The target is an Xre family helix-turn-helix domain protein.

Target sequence: MPVKREWLKNLRMEKGYSHQEIADKLNIARTTWIGYENGYRTPRGKTAIRIANLLDFPVELFFYTDVRDSQIKRDVL

Starting nanobody sequence: QVQLVESGGGLVQAGGSLRLSCTASGRTSGLKSEAWFRQAPGKERDRVSAIFWGNGGTWYHDSVKGRFTISRDNAKNTVYLQMNSLKPEDTAVYYCAASDSLFVTENDGNAYWGQGTQVTVSS

The two are predicted to dock like this:
């Protein structure tokens, strides 16, 4: 299951953009933007940077993996 | 429940420095990010800098890049904002915020906020 990017939704709303308005500013489809917010799509390269600059956040958040949610087997003695 | 307590505000002349501290207490294990916001009289509250706990990544508003540094002491559950080369435009109440989101926002219904600390920069 994809992890929703609630932080991205919150940032869009903090700037006062609708889904359509932010999609228009980025010259992408509205459904593409919704995919970014819902975690089904991840923007590539320059598009990720454009979004981060538009909404004022560190671009690395698109690619963050919370290691606390991962199952990591450790060798046990 | 998480409680945030800011300290380190005060009056300083332009060009001076201050270091703000924000100590978190309570059930902090779910927090993923902290930030400093500021609000000048008659203005909306703006994010100044942020840090997220997983990899220590940071973000700075363009108006403070090169002058402000955010850092975290995990042992003390404390986030710092080192403010150098202060300008009168930096005068505001500074708020610490923390969230279980990767990047704390003002409209995050689960964010925790401190009471604020006044920073005044005289010319």

All structures and binding effects described here are computed, and only experiments could confirm them.

The first candidate changes leucine 102 to proline and threonine 105 to serine, both in the binder's CDR3 loop, and is predicted to be advantageous. Leu102 rests against target Trp7 and Tyr64, whereas proline keeps only Trp7, and serine loosens the contact with target Asn10 and Leu11. However, the binder shifts, bringing its Trp53 against target Leu61 and Tyr64 and its Glu106 against target Glu14. This repositioning may explain the gain. The candidate becomes the parent sequence, on which further changes are made.

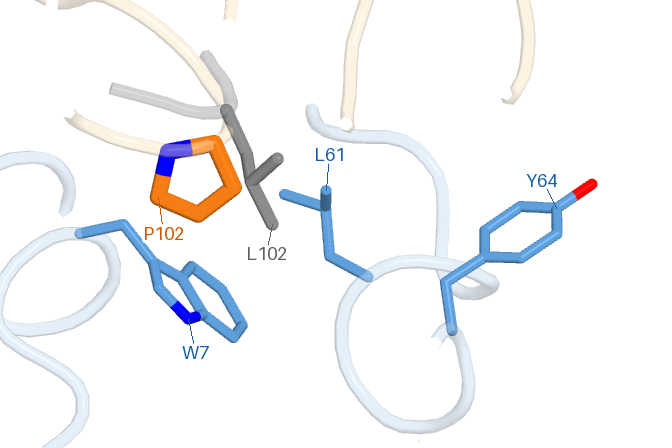
Leucine 102 (gray) to proline (orange), with target Trp7, Leu61 and Tyr64 in blue. The close-ups each come from a single predicted structure, whose polar contacts are dashed; the text follows the consensus of the predictions, so the two can differ.

Changing tryptophan 53 to leucine in CDR2 and asparagine 107 to serine in CDR3 is predicted to be severely damaging. Serine preserves the contacts with target Asn10, Met13 and Glu14, but leucine gives up the tryptophan's packing against target Leu61, Tyr64, Thr65 and Asp66. Binder Lys32 also loses its salt bridge to target Asp66. With nothing to replace them, these losses are the likely cause, and both changes are dropped.

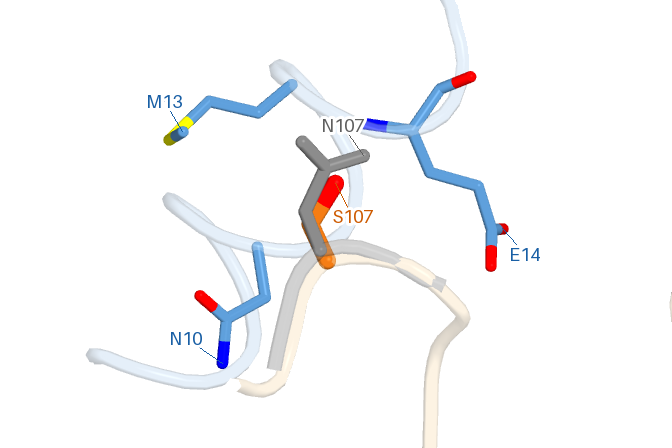
Asparagine 107 to serine, beside target Asn10, Met13 and Glu14.

The next candidate pairs phenylalanine 52 to isoleucine in CDR2 with proline 102 to leucine, and the predicted effect is strongly damaging. In the parent sequence, Phe52 lies against target Pro58, Glu60, Leu61 and Tyr64, while Pro102 meets target Trp7. The candidate cannot be placed reliably on the target, so its contacts are unknown.

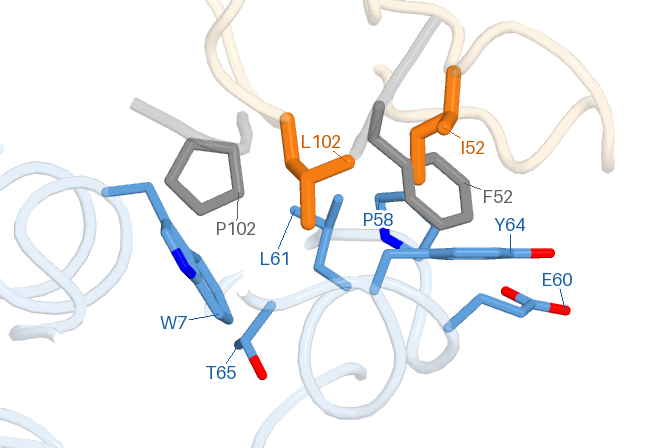
Phenylalanine 52 to isoleucine and proline 102 to leucine, near target Trp7, Pro58, Leu61 and Tyr64.

Tryptophan 53 to leucine, glycine 54 to isoleucine and glycine 57 to isoleucine in CDR2 come together with serine 101 to asparagine in CDR3. The set is predicted to be advantageous and becomes the parent sequence. Leu53 again has no lasting contact, but this time the binder shifts and finds replacements. Where the glycines offered little, Ile54 meets target Tyr64 and Asp66, and Ile57 meets target Pro58 and Glu60. Asn101 settles against target Trp7, and binder Trp59 and Asn107 gain hydrogen bonds to target Asp56 and Asn10, respectively. Together, these gains appear to outweigh the missing tryptophan.

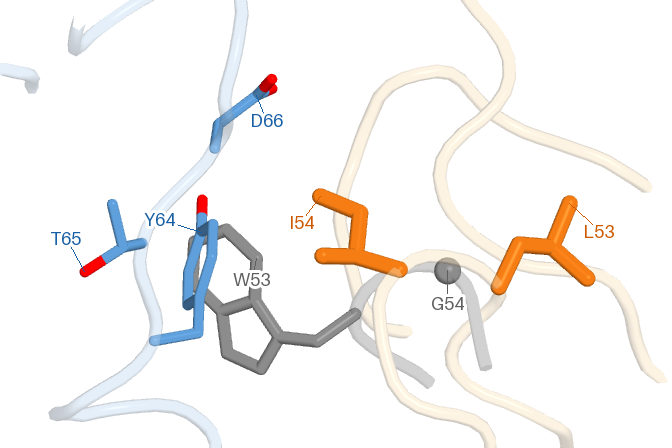
Tryptophan 53 to leucine and glycine 54 to isoleucine near target Tyr64, Thr65 and Asp66, with the old binder overlaid on the new pose.

Isoleucine 57 to threonine with asparagine 101 to serine is predicted to be damaging. The smaller, more polar threonine reaches target Pro58 but not Glu60, and serine only grazes target Trp7. Binder Trp59 also loses a hydrogen bond to target Asp56. Both changes reduce packing, so either could be responsible, and neither is kept.

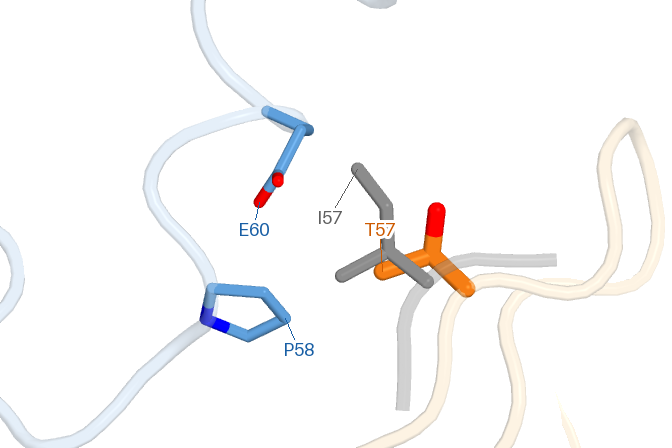
Isoleucine 57 to threonine, beside target Pro58 and Glu60.

When serine 29 to threonine in CDR1 accompanies isoleucine 57 to phenylalanine, the result is predicted to be highly damaging. Position 29 merely brushes target Arg68 in either form. Phe57 keeps target Glu60 but loses Pro58, which suggests that a flat ring fits here less well than a branched aliphatic chain.

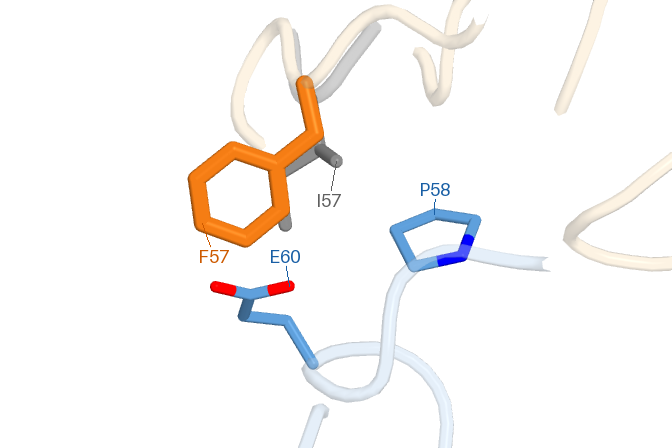
Isoleucine 57 to phenylalanine, beside target Pro58 and Glu60.

A candidate with glutamate 34 to methionine in CDR1 and phenylalanine 52 to threonine is predicted to be advantageous. Position 34 has no persistent target contact before or after. Thr52 keeps target Tyr64 and releases Leu61, while binder Asn55 now also meets Tyr64. The smaller residue may let CDR2 settle differently, or removing a negative charge may help near an acidic site, but the contacts do not decide between these ideas. Both changes enter the parent sequence.

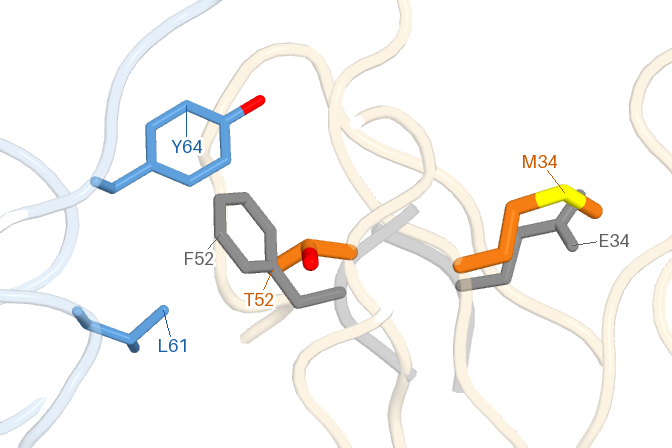
Phenylalanine 52 to threonine and glutamate 34 to methionine, with target Leu61 and Tyr64.

Next come isoleucine 54 to leucine, isoleucine 57 to leucine, proline 102 to alanine and asparagine 107 to tyrosine, together predicted to be damaging. Ile54 now lies against target Asp66 and Arg68, and leucine trades these for Tyr64. Leu57 adds target Leu61, and Ala102 keeps the proline's current partners, target Trp7 and Tyr64. Tyr107 spreads along the target helix but loses the hydrogen bond to the Asn10 backbone. Broader packing apparently does not make up for what is lost.

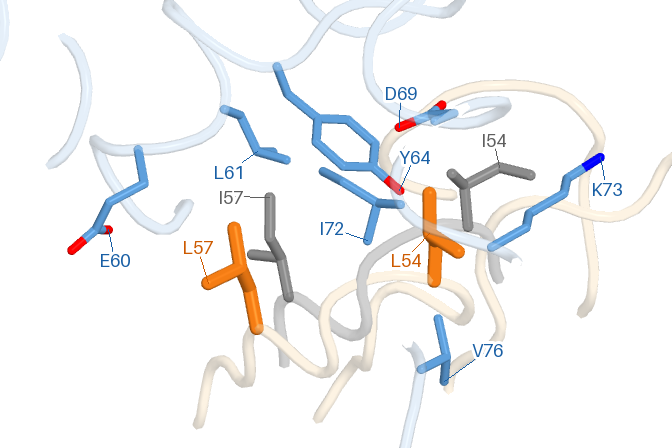
Isoleucines 54 and 57 to leucine, with target residues including Glu60, Leu61, Tyr64 and Asp69.

Valine 104 to proline and glycine 109 to proline, both in CDR3, are predicted to be tolerated, with essentially no net effect. Neither position holds a target contact in either form, which may explain the indifference, although binder Trp59 loses a hydrogen bond to target Asp56. The parent sequence is retained.

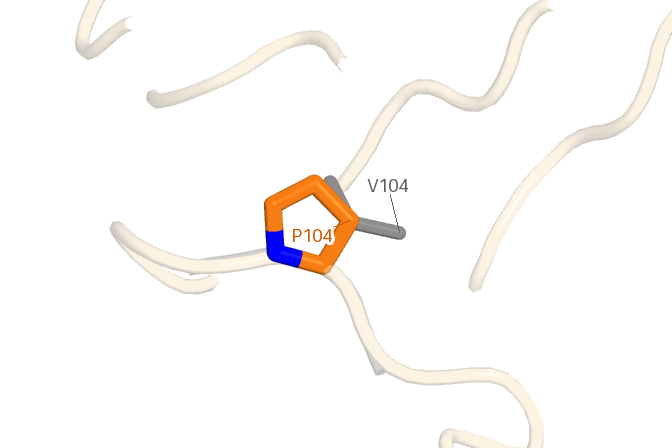
Valine 104 to proline, with no target residue near enough to draw.

Asparagine 55 to serine, isoleucine 57 to aspartate, threonine 58 to arginine and proline 102 to tyrosine form a combination predicted to be severely damaging. No dependable complex emerges, so any explanation rests on the parent sequence. Aspartate would put a negative charge beside target Glu60, and tyrosine might crowd the space by target Trp7 and Tyr64.

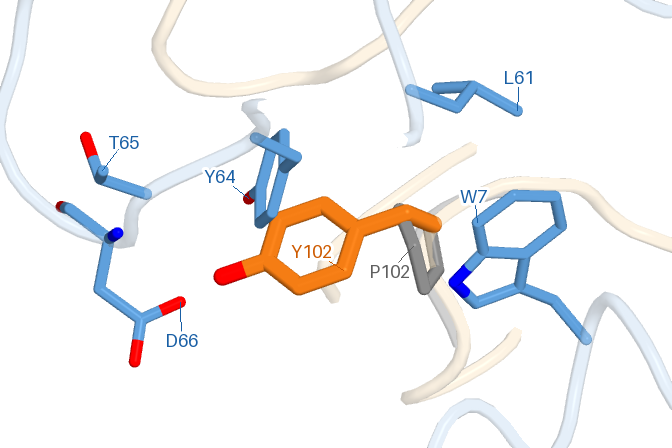
Proline 102 to tyrosine, overlaid on the parent pose near target Trp7, Leu61 and Tyr64.

Within CDR3, aspartate 100 to arginine plus glutamate 106 to proline is predicted to be neutral. Position 100 makes no sustained target contact with either charge. Pro106 gains a contact with target Glu14 that glutamate lacks in this parent sequence, but the pair brings no overall benefit and is not carried forward.

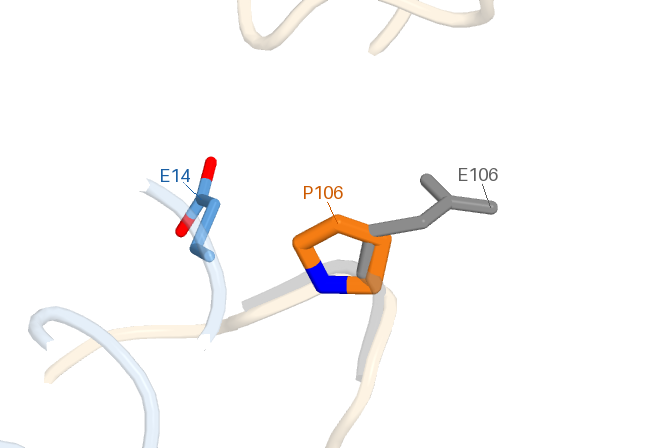
Glutamate 106 to proline, beside target Glu14.

For isoleucine 54 to tryptophan with proline 102 to leucine, the predicted effect is strongly damaging. Trp54 leaves target Asp66 and Arg68 for Tyr64, and Leu102 adds target Leu61. Meanwhile, binder Thr52 and Asn55 both lose Tyr64, and binder Trp59 loses a hydrogen bond to target Asp56. The larger side chains may be displacing neighbors that already fit well.

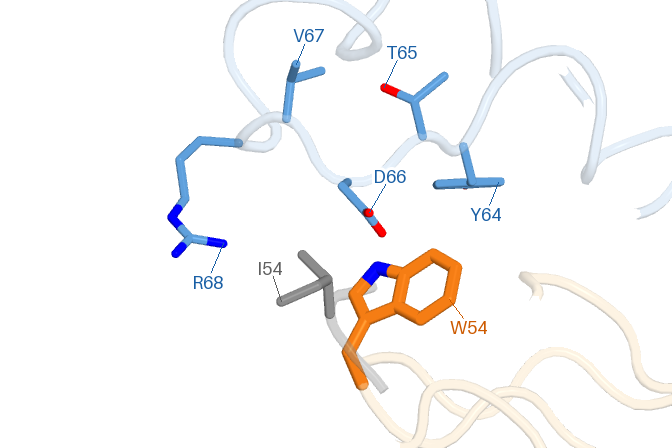
Isoleucine 54 to tryptophan, along target Tyr64 through Arg68.

Combining threonine 52 to isoleucine, proline 102 to leucine, phenylalanine 103 to serine and aspartate 108 to serine is predicted to be very damaging. The candidate's placement is too uncertain to interpret. In the parent sequence, Phe103 occupies a hydrophobic patch formed by target Leu11, Phe57, Pro58 and Leu61. A small polar serine would probably leave this uncovered, though the accompanying changes may also contribute.

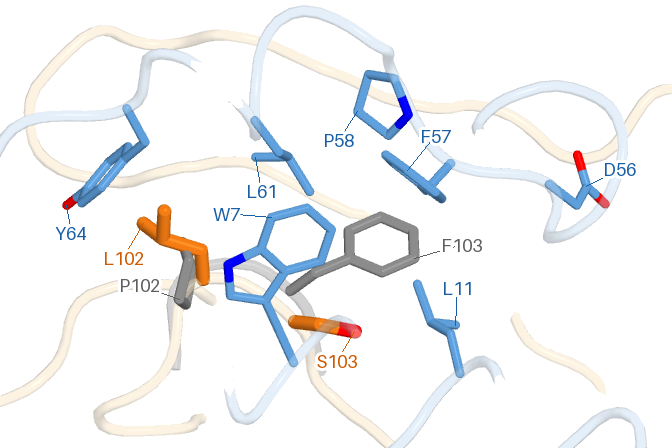
Phenylalanine 103 to serine and proline 102 to leucine, overlaid on the parent pose near target Trp7, Leu11, Phe57 and Leu61.

Isoleucine 54 to glutamate and serine 105 to tryptophan are jointly predicted to be highly damaging. Glu54 only skims target Tyr64 and Asp66, perhaps repelled by the aspartate. Trp105 presses against target Trp7, Asn10 and Glu14, where serine made only light contact with the helix. Its bulk may come at a cost, since binder Asn101 loses Trp7 and binder Asn107 loses its hydrogen bond to Asn10.

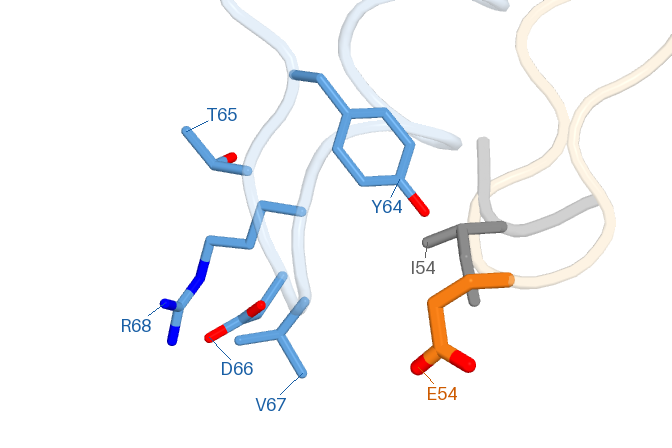
Isoleucine 54 to glutamate, along target Tyr64 through Arg68.

Another candidate carries isoleucine 54 to aspartate, tryptophan 59 to isoleucine, serine 105 to glutamate and aspartate 108 to leucine. It is predicted to be severely damaging and yields no trustworthy bound structure. The parent's Trp59 covers target Asp56, Phe57 and Pro58 while hydrogen bonding to Asp56, and isoleucine offers neither a broad ring nor a side-chain donor. The new carboxylates could also repel target Asp66 and Glu14.

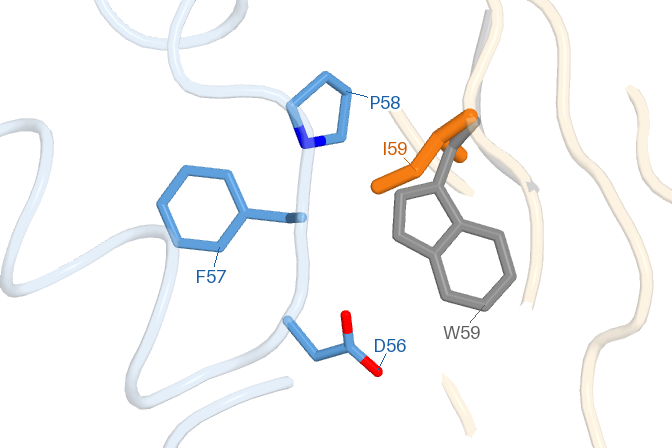
Tryptophan 59 to isoleucine, overlaid on the parent pose beside target Asp56, Phe57 and Pro58.

With isoleucine 57 to methionine, asparagine 101 to tryptophan, proline 102 to tryptophan and asparagine 107 to tyrosine, the outcome is predicted to be strongly damaging. Met57 extends to target Tyr64 and Trp101 to target Asp66 and Arg68, but Trp102 loses target Trp7. The binder shifts, its Thr52 and Asn55 leave Tyr64, and hydrogen bonds to target Asn10 and Asp56 give way to new ones at Glu14. So much added bulk seems to disturb the overall fit.

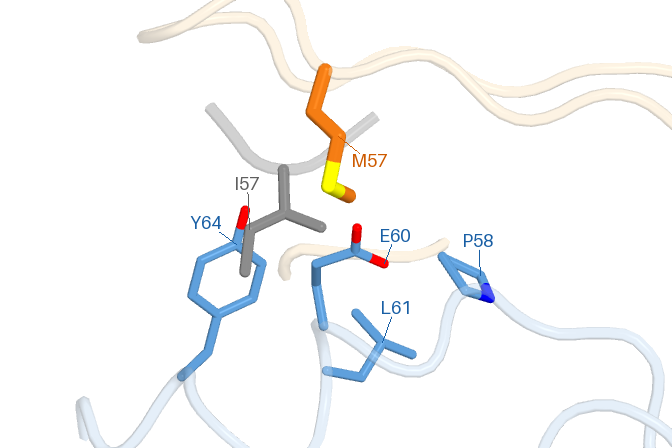
Isoleucine 57 to methionine, among target Pro58, Glu60, Leu61 and Tyr64.

Lysine 32 to serine in CDR1, isoleucine 54 to valine, phenylalanine 103 to alanine and serine 105 to arginine are together predicted to be very damaging. How this candidate would sit on the target is unresolved. Removing the Phe103 ring from the hydrophobic patch is a plausible cause, but shortening Lys32, which lies against target Tyr64, or either other change could matter too.

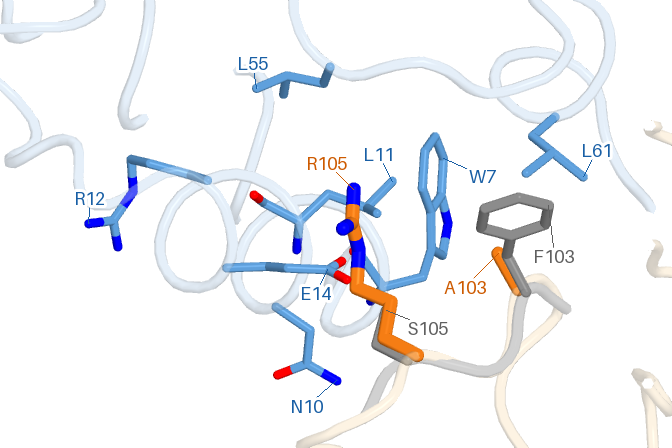
Phenylalanine 103 to alanine and serine 105 to arginine, overlaid on the parent pose near target Trp7, Asn10, Leu11, Glu14 and Leu61.

Changing lysine 32 to leucine, isoleucine 54 to glutamine, proline 102 to leucine and serine 105 to lysine is predicted to be highly damaging. Leu32 loses target Tyr64, as does binder Thr52, and Gln54 moves from target Asp66 and Arg68 to Val67. Leu102 keeps the proline's partners. Lys105 lies against target Asn10 and Glu14, possibly displacing binder Asn107, which loses both its packing and its hydrogen bond at Asn10.

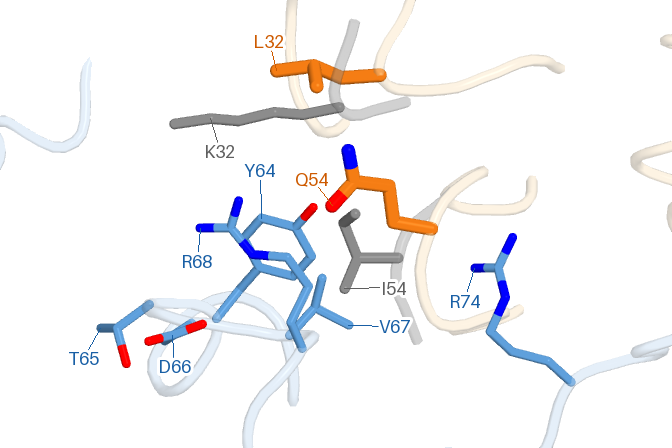
Isoleucine 54 to glutamine and lysine 32 to leucine, near target Tyr64 through Arg68.

The best design overall is the parent sequence established by glutamate 34 to methionine and phenylalanine 52 to threonine, which also inherits Leu53, Ile54, Ile57, Asn101, Pro102 and Ser105. It is predicted to be far better than the starting nanobody, and its interface is modelled with confidence.

Final sequence: QVQLVESGGGLVQAGGSLRLSCTASGRTSGLKSMAWFRQAPGKERDRVSAITLINGITWYHDSVKGRFTISRDNAKNTVYLQMNSLKPEDTAVYYCAASDNPFVSENDGNAYWGQGTQVTVSS

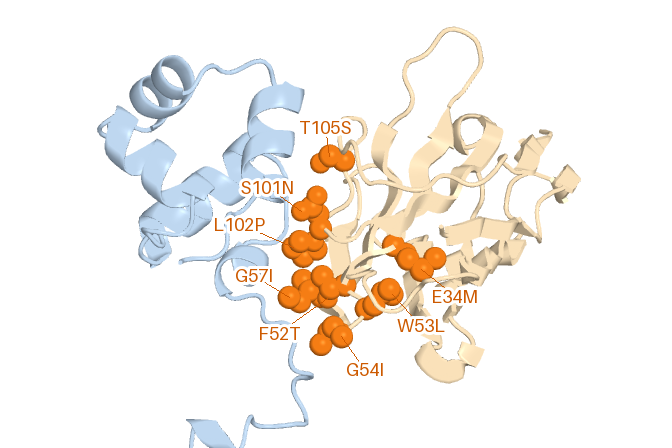
The final complex, with the target in pale blue, the binder in pale orange and side chains that differ from the start as orange spheres.

Against this target, the predictions favor an aromatic core, with binder Phe103 on target Leu11, Phe57, Pro58 and Leu61, and binder Trp59 packing and hydrogen bonding at target Asp56. Around it, they favor branched hydrophobic side chains, with Ile54 by target Asp66 and Arg68 and Ile57 by target Pro58 and Glu60. Compact residues suit the target's exposed rings: Asn101 and Pro102 at Trp7, and Thr52 and Asn55, joined by the longer Lys32, at Tyr64. Along the target helix, a small Ser105 appears to leave room for binder Asn107 to bond to the Asn10 backbone, while framework Arg47 forms a salt bridge with target Glu14.

The predictions disfavor candidates that remove the rings at binder positions 59 or 103, put acids at 54 or 57, or add bulk at 54, 57, 102 or 105. Because every candidate combines changes, these preferences for individual positions remain inferences.